The target is a bacterial serine–tRNA ligase, possibly just one domain of the enzyme.

Target sequence: MKKKFEIIRKIQDARNAIAELEKQRDAPDGNAEARKFEERFKLLKKIQETKAGITALEKEKRGIENNGDLASPAELARKLDITADIVKSRTSLSHVEDDIASLDASCAGERPCPENRPAGGTPDC

Starting minibinder: MSKFMKFMIKLIKKAKKRIKKVKSKSDAKKFAKELEKMFKEFFKKTDNPNDREFFEGFKPDFKHIVKVVIKKA

Every structure and effect on binding described here is computed rather than measured.

## Design 1: Asp61 to Leu

The Asp61 to Leu variant shows reduced predicted binding. The binder's Asp61, on helix 3, forms salt bridges with target Lys61 and Lys79, though it also lies near the like-charged Glu65. Leucine cannot pair with lysines, which probably explains why the variant has no reliable placement on the target.

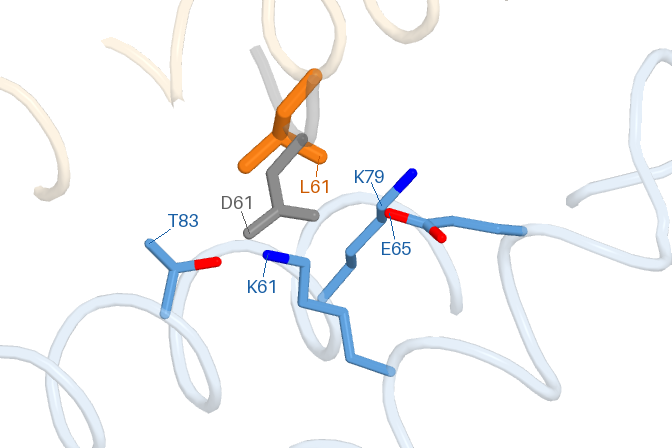
Asp61 to Leu, with the old side chain gray, the new one orange, and target Lys61, Glu65, Lys79 and Thr83 blue. Dashes in these pictures mark polar contacts in a single prediction; a bond that most other predictions lack is treated as absent in the text.

## Design 2: Met8 to Ala, Phe58 to Met, Lys72 to Asn

I'd call this trio a loser for predicted binding. Originally, Met8 rests on target Val87, Phe58 lies against target Thr83 and Ile86, and Lys72 hydrogen-bonds to the backbone of target Ala71. The variant's position is uncertain, and no single mutation can be blamed.

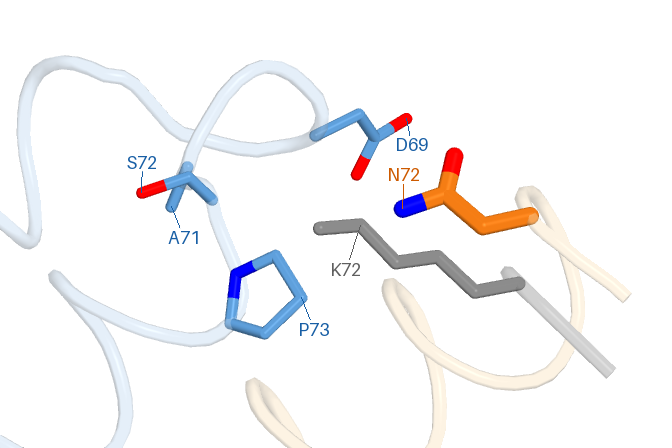
Lys72 to Asn, with target Asp69, Ala71, Ser72 and Pro73.

## Design 3: Leu35 to Ile

My guess from the modelling is that Leu35 to Ile leaves binding about unchanged. Neither side chain makes lasting contact with the target from helix 2, so the swap has little to act on. Leu35 stays.

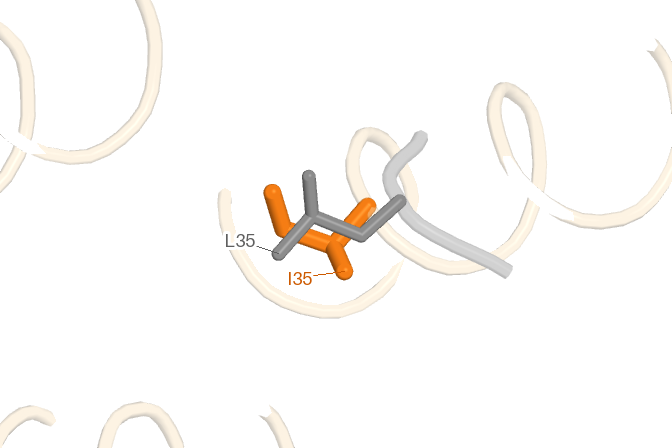
Leu35 to Ile, with no target residue near enough to draw.

## Design 4: His64 to Tyr

The predicted affinity of the His64 to Tyr variant comes out behind the running best, still the starting design. The binder's His64 sits against target Ile64, Glu65 and Gly68, hydrogen-bonding to the Gly68 backbone and to Lys79. Tyrosine yields no dependable binding arrangement, perhaps because it cannot reproduce that bonding geometry.

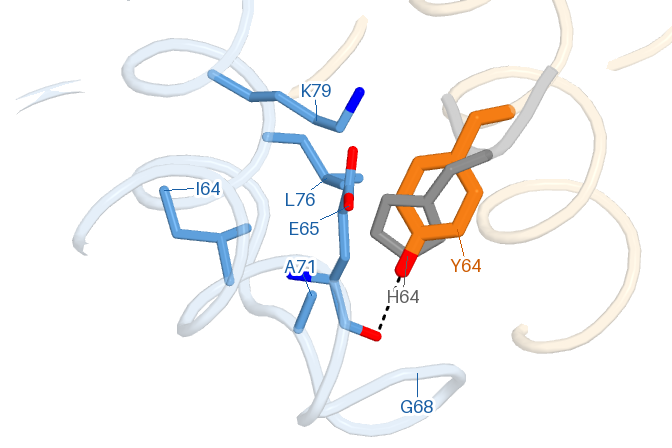
His64 to Tyr, with target Ile64, Glu65, Gly68, Leu76 and Lys79.

## Design 5: Ile65 to Val

The Ile65 to Val variant shows greatly improved predicted binding and becomes the running best. On helix 3, isoleucine touches target Lys79 and Leu80, whereas valine touches Leu76 and Leu80. Binder Ile19 also reaches Leu76, and Asp61 gains a hydrogen bond to target Thr83, although Ala15 leaves Leu80. The smaller side chain may let the helices settle better against the target's leucines.

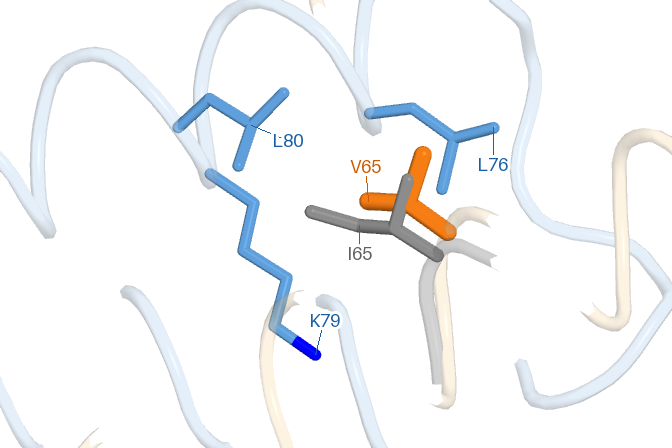
Ile65 to Val, with target Leu76, Lys79 and Leu80.

## Design 6: Phe58 to Met

I'd call Phe58 to Met a winner for predicted binding, and it joins Val65 in the running best. The ring covers target Thr83, Ile86 and Val87, while methionine keeps only Thr83. On helix 1, Met8 gains target Ala84, but Met5, Ile9 and Ile12 lose contacts. A flexible chain may fit more easily here, though the contacts alone do not explain the gain.

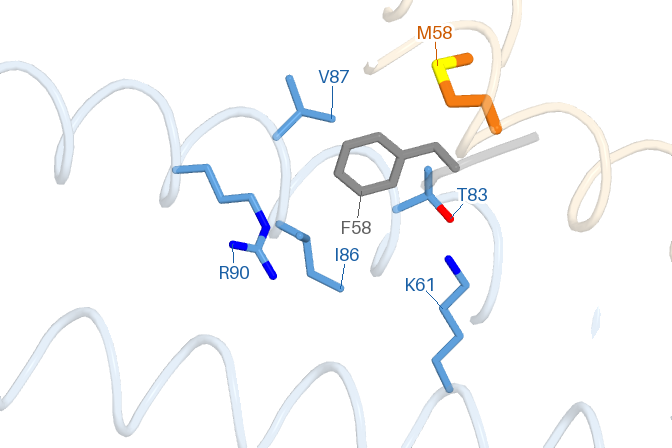
Phe58 to Met, with target Thr83, Ile86, Val87 and Arg90.

## Design 7: Val68 to Tyr

My guess from the modelling is that Val68 to Tyr weakens binding greatly. The binder's Val68 nestles against Asp69 in a target loop and Leu76 in the following helix. With tyrosine, no trustworthy complex emerges, suggesting that this spot suits a compact side chain.

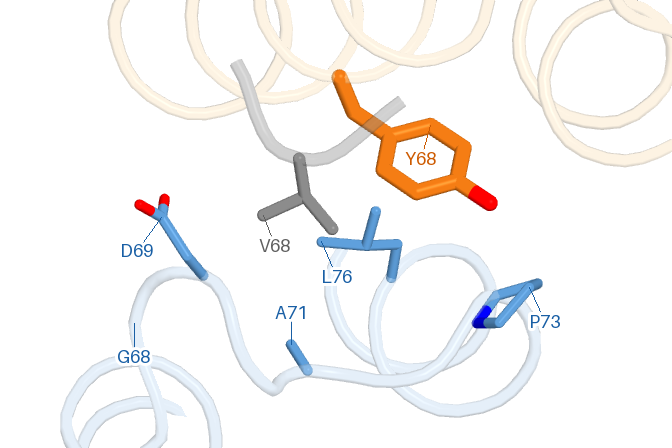
Val68 to Tyr, with target Asp69, Pro73 and Leu76.

## Design 8: Phe54 to Ser

The predicted affinity of the Phe54 to Ser variant comes out about even with the running best. Phenylalanine lies on target Val87 and Arg90, while serine makes no persistent contact. That packing appears dispensable, but removing it offers no advantage, so Phe54 stays.

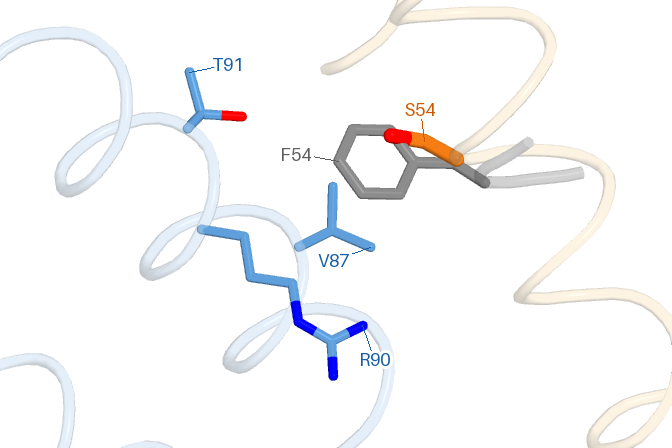
Phe54 to Ser, with target Val87, Arg90 and Thr91.

## Design 9: Met5 to Thr

The Met5 to Thr variant shows sharply reduced predicted binding. Methionine leans on target Lys88, whereas threonine touches Val87 and hydrogen-bonds to Thr91. Binder Ile9, Ile12 and Lys16 gain contacts, and Met8 loses target Ala84. These shifts do not account for so large a drop, though threonine's weaker preference for helices may contribute.

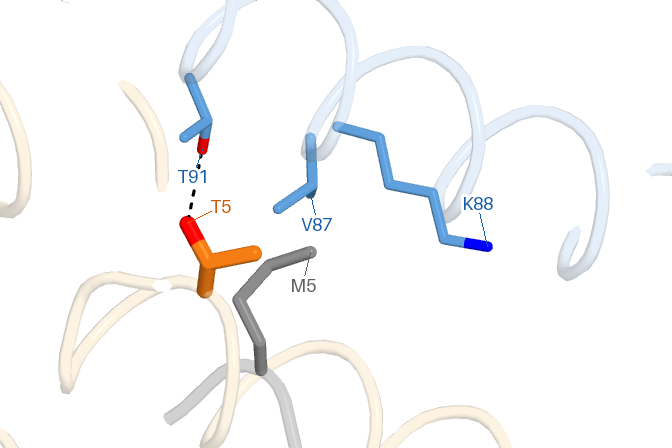
Met5 to Thr, with target Val87, Lys88 and Thr91.

## Design 10: Val65 to Leu

I'd call Val65 to Leu a heavy loser for predicted binding. Valine fits against target Leu76 and Leu80, but the leucine variant cannot be placed with confidence. Since valine also outperforms isoleucine, the likely lesson is that space here is tight.

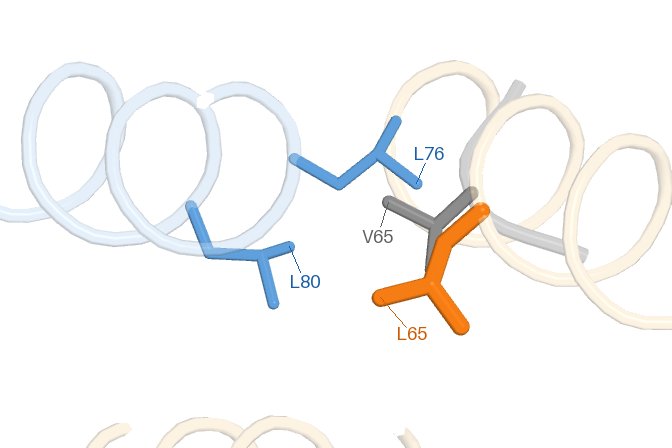
Val65 to Leu, with target Leu76 and Leu80.

## Design 11: Ile9 to Leu, Ile19 to Leu, Val68 to Tyr

My guess from the modelling is that these mutations together weaken binding greatly. Position 9 loses its faint touch on target Lys88, position 19 adds target Ala77 to Pro73 and Leu76, and position 68 trades target Asp69 for Pro73 while keeping Leu76. Binder His64 gains Leu76 as Val65 loses it, and Met8 leaves target Ala84 and Val87. Tyr68 is a suspect, given Design 7, but the leucines may contribute.

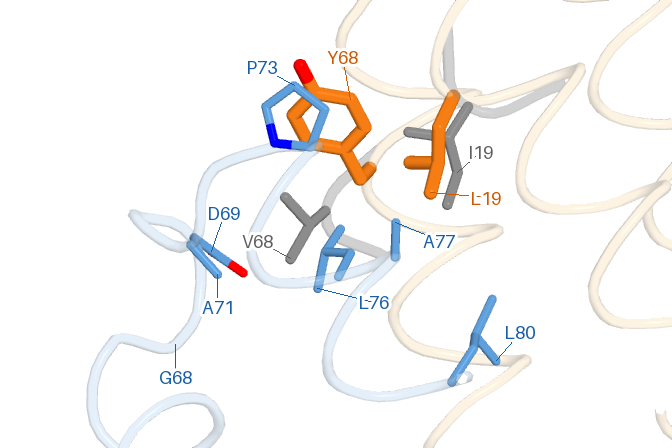
Ile19 to Leu and Val68 to Tyr, with target Asp69, Pro73, Leu76 and Ala77.

## Design 12: Lys16 to His, His64 to Leu, Lys72 to Ser

The predicted affinity of this variant comes out far behind the running best. Before mutation, Lys16 touches target Ala77 and forms a salt bridge with Asp81. His64 hydrogen-bonds to target Gly68 and Lys79, and Lys72 to the target's Ala71 backbone. Afterwards the binder has no credible placement, and the cost cannot be divided among these polar positions.

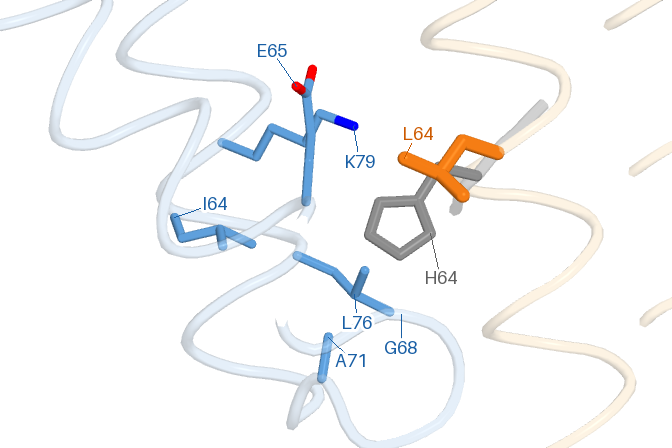
His64 to Leu, with the variant laid onto the earlier design's pose beside target Ile64, Gly68 and Lys79.

## Design 13: His64 to Leu

The His64 to Leu variant shows greatly reduced predicted binding. Leucine's side chain cannot hydrogen-bond to the target's Gly68 backbone or Lys79, and the complex is again poorly defined. This mutation alone is enough for a large loss, so Design 12 says little about Lys16 or Lys72.

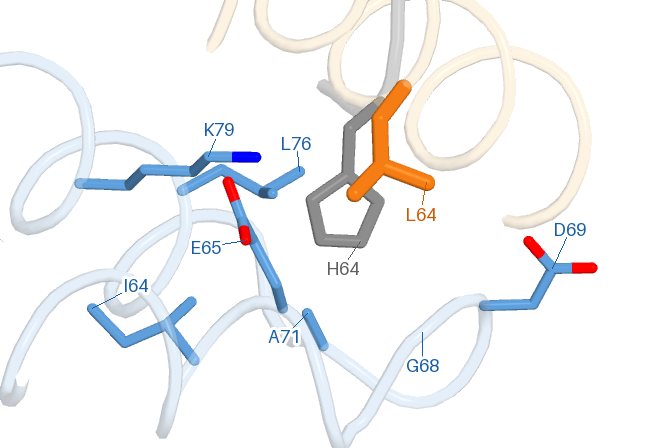
His64 to Leu, with target Ile64, Gly68, Asp69 and Lys79.

## Design 14: His64 to Asp

I'd call His64 to Asp a heavy loser for predicted binding. Aspartate could in principle pair with target Lys79, yet no convincing complex forms. Aromatic, aliphatic and acidic replacements all fall short, suggesting that the site needs histidine's shape and its ability to both donate and accept hydrogen bonds.

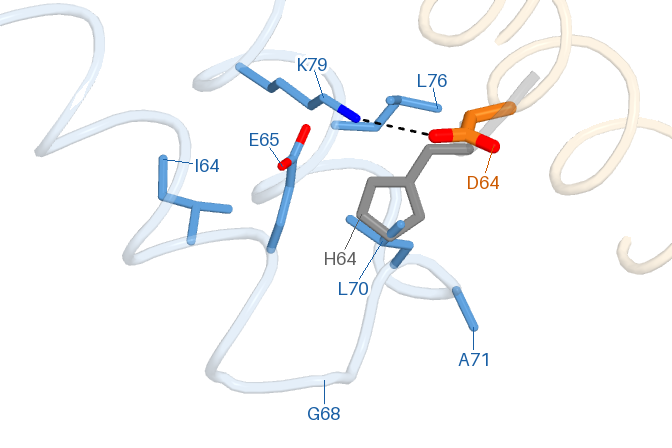
His64 to Asp, with target Ile64, Glu65, Gly68 and Lys79.

## Design 15: Leu11 to Ile, Lys20 to Phe, Gly57 to Asp

My guess from the modelling is that this combination strengthens binding, and all three mutations enter the running best. None of the original residues holds a stable contact with the target, nor does Ile11. Phe20, however, rests on target Pro73, and Asp57 forms a salt bridge with target Arg90. Binder Met5, Ile9 and Met58 also pick up target Thr91, Lys88 and Val87, respectively. The new ring and charge pair are both plausible contributors, but neither is tested alone.

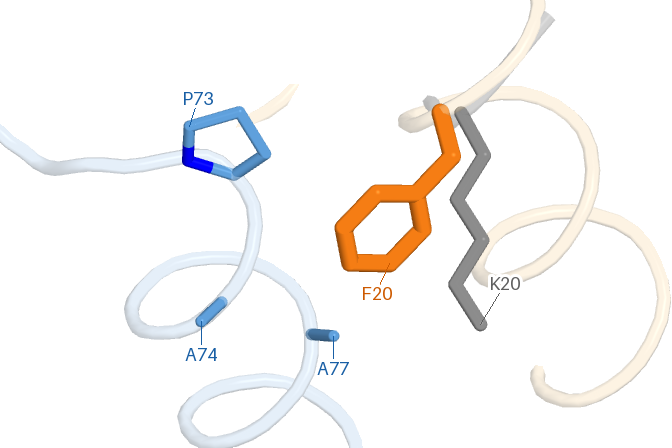
Lys20 to Phe, with target Pro73, Ala74 and Ala77.

## Design 16: Met8 to Ala, Ile19 to Leu, Glu53 to Ala

The predicted affinity of this variant comes out far behind the running best. Ala8 loses methionine's hold on target Ala84 and Val87, Leu19 trades target Pro73 for Ala77, and position 53 has no regular contact either way. Binder Met58 and His64 lose some packing, while Met5 and Lys16 gain some. Shortening Met8 may leave a hydrophobic gap, but its effect is not isolated.

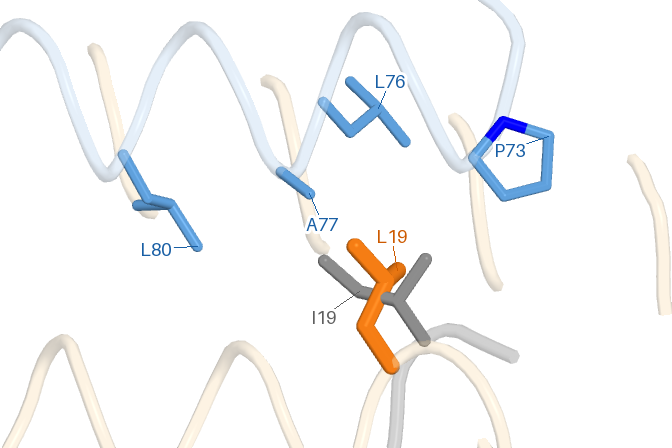
Ile19 to Leu, with target Pro73, Leu76, Ala77 and Leu80.

## Design 17: Ile19 to Leu

The Ile19 to Leu variant shows reduced predicted binding. Leucine keeps target Pro73 and Leu76 and adds Ala77, so lost contacts are not the explanation. The drop is milder than in Design 16, suggesting that the alanine mutations there add to the cost.

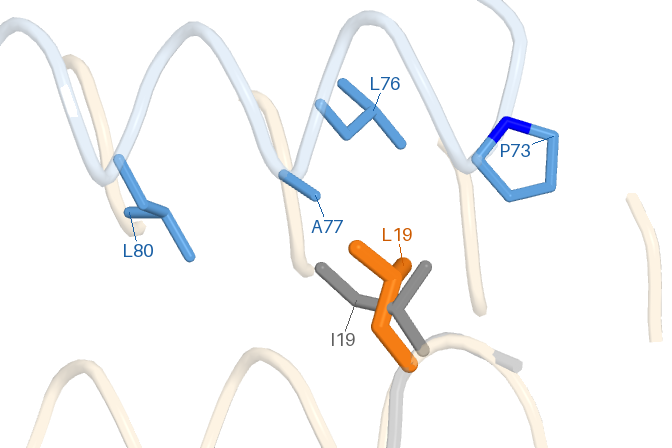
Ile19 to Leu on its own, with target Pro73, Leu76, Ala77 and Leu80.

## Design 18: Val68 to Tyr

I'd call Val68 to Tyr a loser for predicted binding on this newer running best too, though by less than in Design 7. Tyrosine keeps target Leu76 and exchanges Asp69 for Pro73. Binder Met5, Ile12 and Lys16 gain contacts, but Met8 and Ile9 lose some, and Asp57's salt bridge to target Arg90 breaks. The bulky ring seems to shift the whole binder.

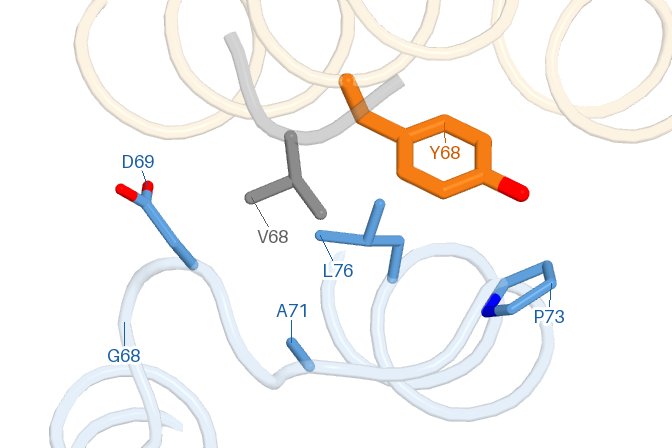
Val68 to Tyr, with target Gly68, Asp69, Pro73 and Leu76.

## What the predictions favor

The overall best is Design 15, carrying Leu11 to Ile, Lys20 to Phe, Gly57 to Asp, Phe58 to Met and Ile65 to Val. It has a confidently modelled interface and is predicted to bind far better than the starting design.

Final sequence: MSKFMKFMIKIIKKAKKRIFKVKSKSDAKKFAKELEKMFKEFFKKTDNPNDREFFEDMKPDFKHVVKVVIKKA

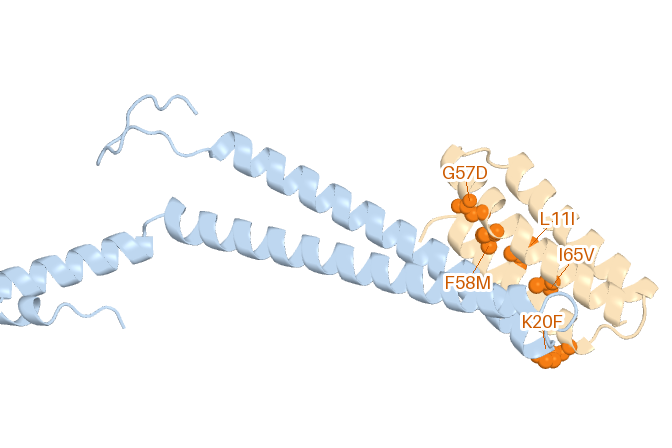
The final complex, with the target pale blue, the binder pale orange and the side chains that differ from the start as orange spheres.

The predictions favor well-fitted hydrophobic side chains from binder helices 1 and 3 along the target helix running from Pro73 to Thr91. Compact valines suit binder positions 65 and 68 beside target Leu76, isoleucine suits 19, and methionine suits 5, 58 and probably 8. Binder Ile12 and Phe62 cover target Leu80, though neither is varied.

Among the binder's polar residues, the strongest support is for His64, bonded to target Gly68 and Lys79, and Asp61, paired with target Lys61 and Lys79. Phe20 and Asp57 are favored only as part of a group. The modelled salt bridges from Lys16 to target Asp81, and from Lys67 and Lys71 to target Asp69, are not tested separately. Positions 35 and 54 tolerate the mutations tried.

The predictions argue against extra bulk at 65 or 68, leucine at 19, threonine at 5, and replacing His64 or removing the charge at 61. On this surface, fit appears to matter more than added contact.